# Mutating a minibinder against a Streptomyces GAF domain-containing protein

The target was a GAF domain-containing protein from Streptomyces, possibly a single domain of a longer chain.

Target sequence: MPEPVDAVEMQTALARLRRTSGLPVAFGGLLSDARHARIAELNGAQTSALRGLVISAGSGLGGKAIALARPCAVTDYAASRHISHEYDPAVAAEGLRSVVAVPVVVRRTVRGCCTGRCAHR

Starting binder, 67 residues: NRRILLFFFGSGDLSDEELKKLVKEQLKDAAAIAAALEEEEEDEIKEIEVEVDGETYTIPVRKPKSN

Co-folded model of the target and the binder:
Amino acid sequence: MPEPVDAVEMQTALARLRRTSGLPVAFGGLLSDARHARIAELNGAQTSALRGLVISAGSGLGGKAIALARPCAVTDYAASRHISHEYDPAVAAEGLRSVVAVPVVVRRTVRGCCTGRCAHR
Amino acid sequence: NRRILLFFFGSGDLSDEELKKLVKEQLKDAAAIAAALEEEEEDEIKEIEVEVDGETYTIPVRKPKSN
């Protein structure tokens, strides 16, 4: 039963994180490879400015989190001197100020793959 | 296949201390979400390094019963 994380699972996770954080917006996506994540799901967002945004490793807060493989946060995204600012227009359009990025690893051991193995990729 | 989910959450006007507390709480939830998606391997406490406004902190994440 190969069931990769899909939009429903992502939305469920985002709704939980939004609720427990007490913050108005949660969003995220899957990494397409080790260096890029596309923001595919939004929960609580006022706009769609973040949807489809591609986060590259090393760029912005999310890219820093990807590159370091650890959670990263800033109190004021637009003013931070600890991240690059390629994504400022989308962040500003959504009205975000304090932001947390959390990378979560989902391992192949979850899949009940009918193809038999996960040696590929 | 290994997959990495990247979650963001935010807004508001949080102080450094409020962010540290939030990150700690959200890492517990993120660990629970990862465990639910994986089911079979994440069950021990880990000290995770996190960065808030450029400073690195170590926090304990979700304490499952280790064998």

The site was largely hydrophobic. The binder's first strand lay between two target strands, hydrogen bonding to the backbone of V25–L31 on one side and S98–R108 on the other. Its helix ran alongside target A13–S21, while its second strand and the following loop met target R70–T75.

Binding was never measured; all structures and effects described here came from computational prediction. Every mutation was made in the binder, and each variant was compared with the parent, the best design up to that point.

## F9Y and V23L

Introduced together, F9Y and V23L were predicted to be neutral for binding. On the first strand, Y9 exchanged target L17 and S21 for L23 and A26 while keeping its backbone bond to V100. In the binder's helix, L23 met target V100 as valine had. The exchanges apparently balanced, and the parent stayed.

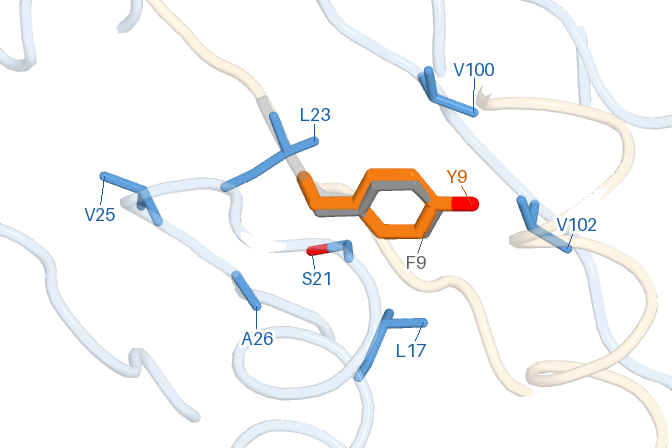
F9Y near target L17, S21, L23 and V100, with the old side chain gray, the new one orange and target residues blue. These views use one predicted model apiece and draw its polar contacts as dashes; the text follows the consensus of the predictions, so the two can differ.

## L37N and E40P

Carrying L37N and E40P, the modelled complex appeared as stable as the parent. Polar N37, in the helix, gave up leucine's contact with target V106 and only grazed R107. Loop position 40 had no lasting contact before or after. Neither mutation was kept.

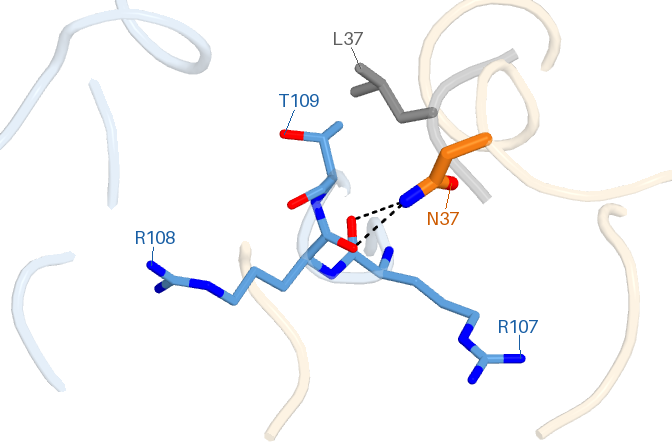
L37N near target R107, R108 and T109, with the old binder overlaid on the new pose.

## L5I, L6Q, L19P and I48L

My read on L5I, L6Q, L19P and I48L was probably no real difference in predicted affinity. I5 stayed against target L30 and V106, and Q6 still reached target I66 and P103; both retained their strand pairing, which may explain the tolerance. P19 kept only target T75, and L48 made no lasting contact. The parent stood.

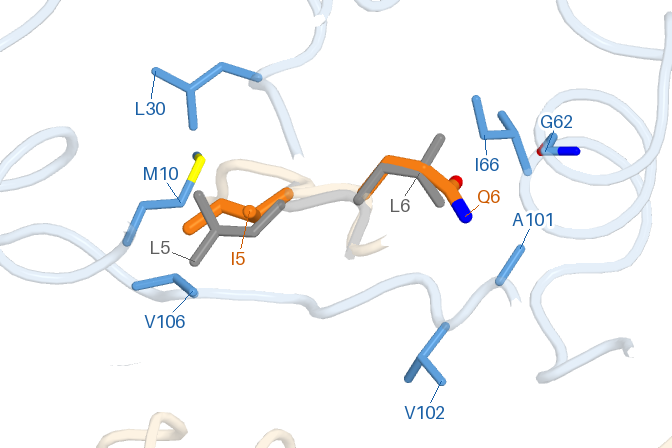
L6Q and L5I among target M10, L30, I66 and V106.

## F7L, A30Q and V50E

The combination of F7L, A30Q and V50E was a predicted setback for binding and was dropped. F7 had filled a hydrophobic pocket of target M10, A13, L14, L17 and V104; the smaller leucine reached only the last two. Q30 and E50 put polar groups where nonpolar ones had touched the target. An underfilled pocket was a plausible cause, though not isolated.

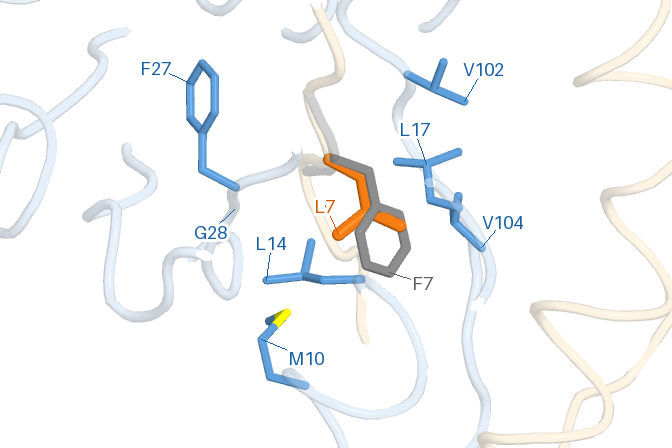
F7L among target M10, L14, L17 and V104.

## L14T, D29S and E38N

With L14T, D29S and E38N, the complex was computed to be about as stable as the parent, which remained. T14 lost its packing against target L23 and S98, and S29 lost the salt bridge to target R16. N38 hydrogen bonded to the target backbone at V105 and R107, perhaps offsetting those losses.

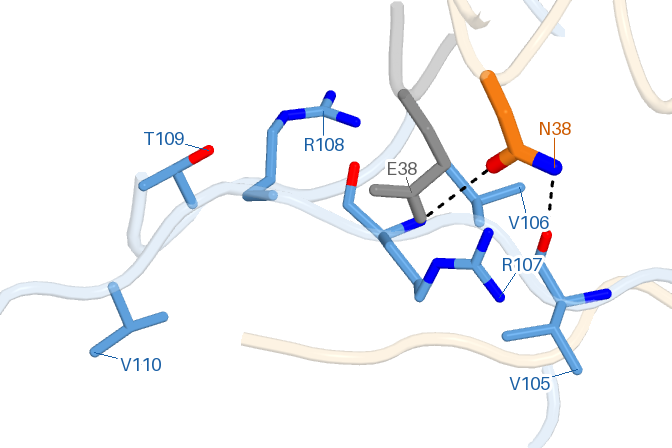
E38N beside target V105, V106 and R107.

## F9Q and D13E

I read F9Q and D13E as probably leaving predicted affinity unchanged. Q9 hydrogen bonded to target S21 and the L17 backbone, suggesting that an amide could find partners in place of aromatic packing. E13 touched target R97 without aspartate's salt bridge. Neither was carried forward.

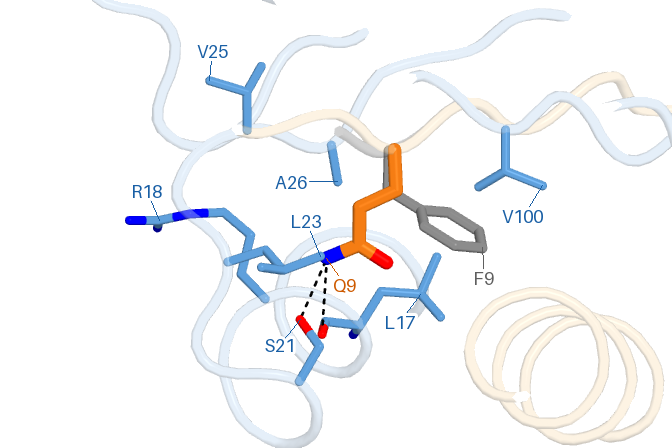
F9Q near target L17, S21, L23 and A26.

## F8V and E38F

In this binder, F8V with E38F was a neutral change for predicted binding. Strand residue V8 held on to target F27 but no longer reached I39, G62 or A101. F38 lost its bond to the target R107 backbone. The contacts did not explain why this cost so little. The parent stayed.

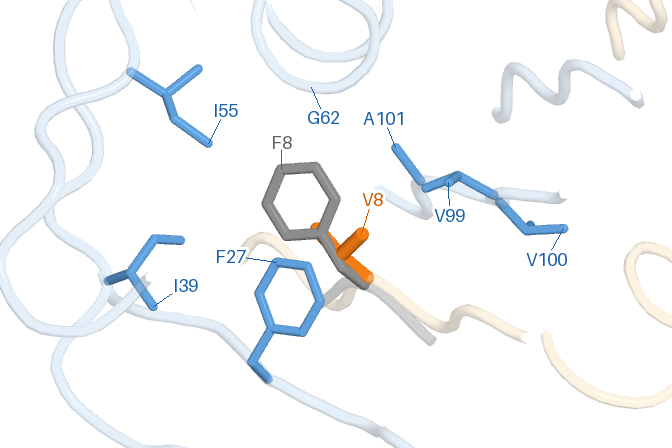
F8V among target F27, I39, G62 and A101.

## E49M and V50G

Bearing E49M and V50G, the modelled complex looked as stable as the parent. On the second strand, M49 lost the salt bridge to target R70, and G50 only brushed target P71. These side chains seemed to contribute little, and the pair was not adopted.

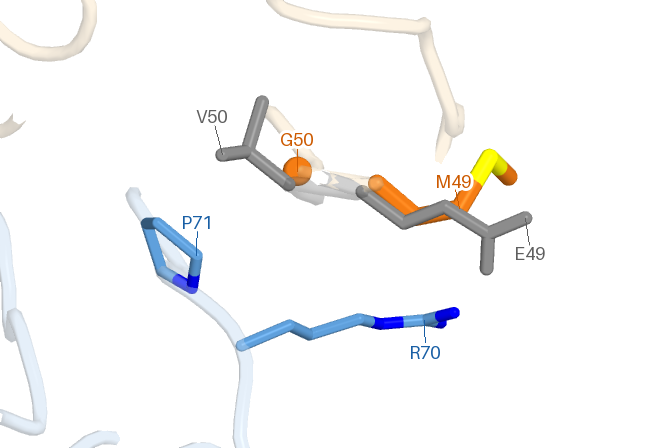
E49M and V50G beside target R70 and P71.

## R3S, F9L, G10S and L27T

My reading of R3S, F9L, G10S and L27T was a large gain in predicted affinity, and this variant became the parent. S10 kept glycine's pairing with target V25 while adding contact with L96 and a hydrogen bond to the S98 backbone. L9 fitted against target L17 and A26, S3 let go of target P4, and T27 stayed on target P71. The serine at 10 may have secured the strand's end, but the four mutations shared the credit.

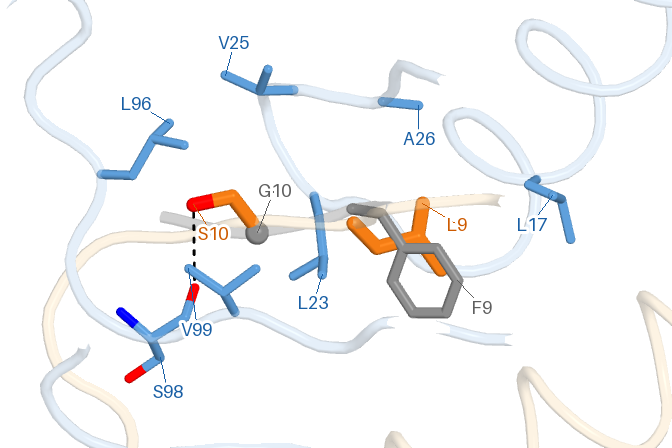
F9L and G10S near target L17, A26, L96 and S98.

## L6Y, I33F and E51Q

Introduced into the new parent, L6Y, I33F and E51Q were a severe predicted setback and were discarded. No reliable pose emerged, so new contacts could not be read. L6 had nestled among target A37, G62, I66 and P103, and I33 against target A13, R16 and L17; aromatic rings may have crowded either spot. E51Q also removed the charge that had paired with target K64.

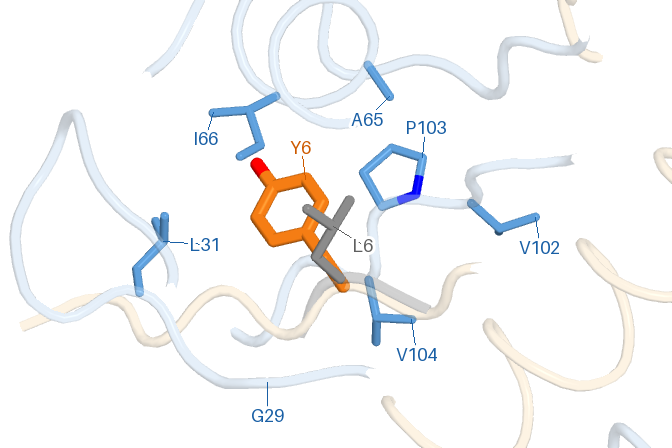
L6Y near target G29, A65, I66 and P103.

## D13Y, L19Y and E51Q

Carrying D13Y, L19Y and E51Q, the complex was predicted to be far less stable than the parent, again without a trustworthy pose. D13 had formed a salt bridge with target R97, and L19 had rested on target A73–T75, where tyrosine might not fit. E51Q was common to both collapses, casting suspicion on the lost pairing with target K64, but it was never tested alone. The parent stood.

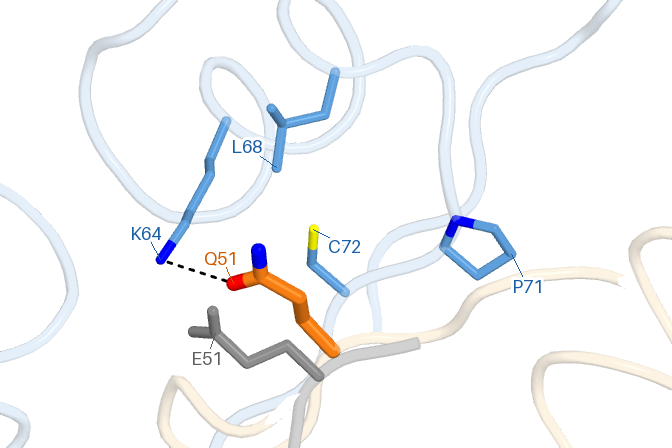
E51Q near target K64, L68, P71 and C72.

## L9I, G12Q, D13N and L37Y

I took L9I, G12Q, D13N and L37Y to be a large loss in predicted affinity, and none was kept. Branched I9 exchanged target A26 for L23. In the loop, Q12 lost glycine's backbone bond to target S98, and N13 disengaged from target R97. Y37 reached target V104 but lost the backbone bond to R108. Loosening at both ends of the paired strand could have been responsible.

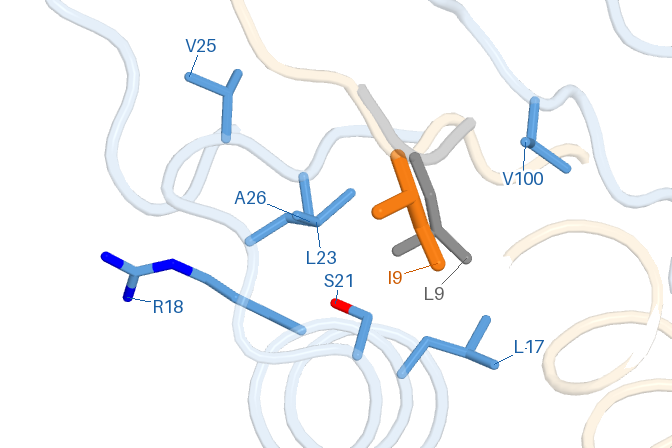
L9I near target L17, L23, A26 and V100.

## D29E, I33M and D53R

Together, D29E, I33M and D53R were predicted to harm binding greatly and were rejected. E29 kept the salt bridge to target R16 but lost the bond to T20, and M33 still met target A13 and L17. Loop residue D53 had hydrogen bonded to target A73, T75 and H82, whereas R53 held none of them. Replacing that short acceptor with a long cation seemed the likeliest cause.

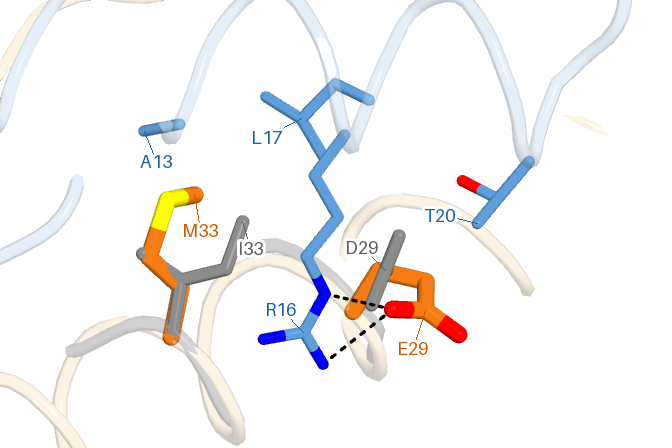
I33M and D29E against target A13, R16, L17 and T20.

## Q26V and E38A

With Q26V and E38A, the modelled complex appeared more stable than the parent and replaced it. Both helix positions made fewer contacts: V26 only skimmed target L17, S21 and V102, while A38 touched target R107 without the former hydrogen bond. The contacts did not account for the gain, though smaller nonpolar residues may have been easier to bury.

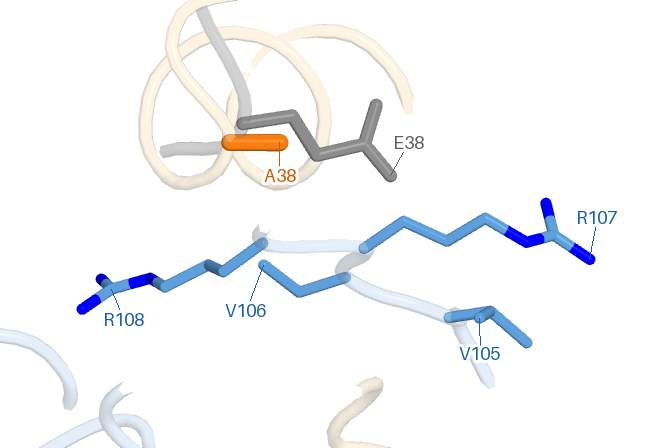
E38A beside target V105, V106, R107 and R108.

## R2I, L6I and L37M

My read on R2I, L6I and L37M was probably no shift in predicted affinity. I2 removed a positive charge near target R107 but lost contact with V105. I6 traded target A37 and P103 for L31, and M37 additionally reached target V5. Gains and losses seemed to cancel, so the parent remained.

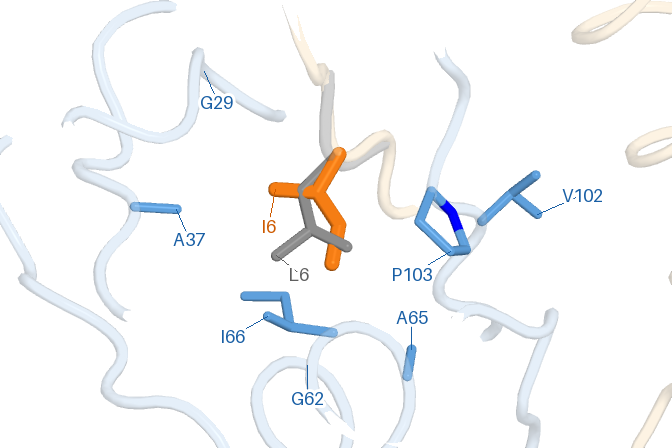
L6I among target A37, G62, I66 and P103.

## G12P, L37M and S66N

Added to this binder, G12P, L37M and S66N were a predicted improvement and formed the next parent. M37 again reached target V5, and N66 grazed target R107. P12 lost a backbone bond to target R97, but binder L14 gained one, and binder D16 bonded to target T75. Since L37M had just appeared in a neutral variant, proline reshaping the loop was a plausible, unproven explanation.

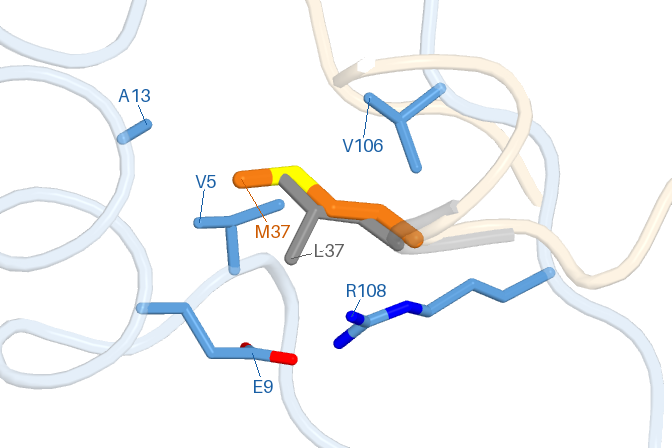
L37M among target V5, E9, V106 and R108.

## R2N, A31F and I48V

Carrying R2N, A31F and I48V, the complex was computed to be as stable as the parent. N2 kept arginine's contacts with target V105 and R107. F31 settled against target V104, while the shorter V48 drew back from target P71, perhaps an even exchange. None was adopted.

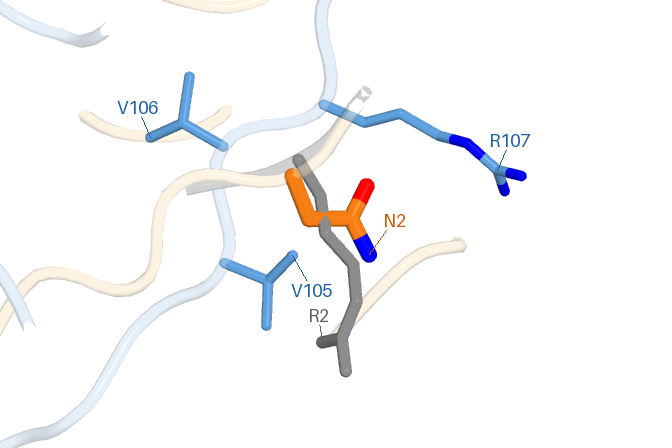
R2N beside target V105, V106 and R107.

## The final design

The best design carried R3S, F9L, G10S, G12P, Q26V, L27T, L37M, E38A and S66N. It had a confidently modelled interface and was predicted to bind far better than the starting binder.

Final sequence: NRSILLFFLSSPDLSDEELKKLVKEVTKDAAAIAAAMAEEEEDEIKEIEVEVDGETYTIPVRKPKNN

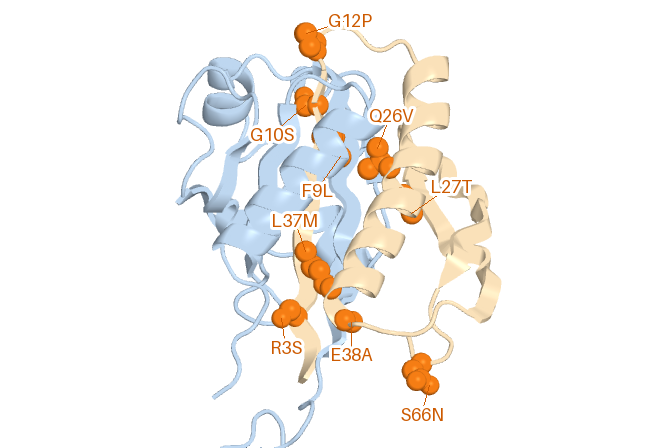
The whole final complex, with the target pale blue, the binder pale orange and side chains that differ from the start as orange spheres.

## What the target wanted from a binder

The predictions favored a first strand paired with the target backbone on both sides and lined with hydrophobic side chains. That meant aliphatic residues at binder positions 5 and 6, phenylalanine at 7 for the pocket around target M10 and L14, and leucine at 9 followed by a small hydrogen-bonding serine. Position 8 accepted a smaller residue in one variant.

Along the helix, they favored aliphatic L19, I33 and M37, with small nonpolar residues at 26 and 38. The polar anchors that appeared most worth keeping were binder E51, against target K64, and D53, against target T75 and H82. Salt bridges to target R16, R70 and R97 could each be lost without a net predicted penalty.

The changes to avoid, all inferred from combined mutations, were shrinking binder F7, neutralizing E51, reversing the charge of D53 and placing aromatic rings at 6, 19 or 33. The combination of L9I, G12Q, D13N and L37Y was also strongly disfavored.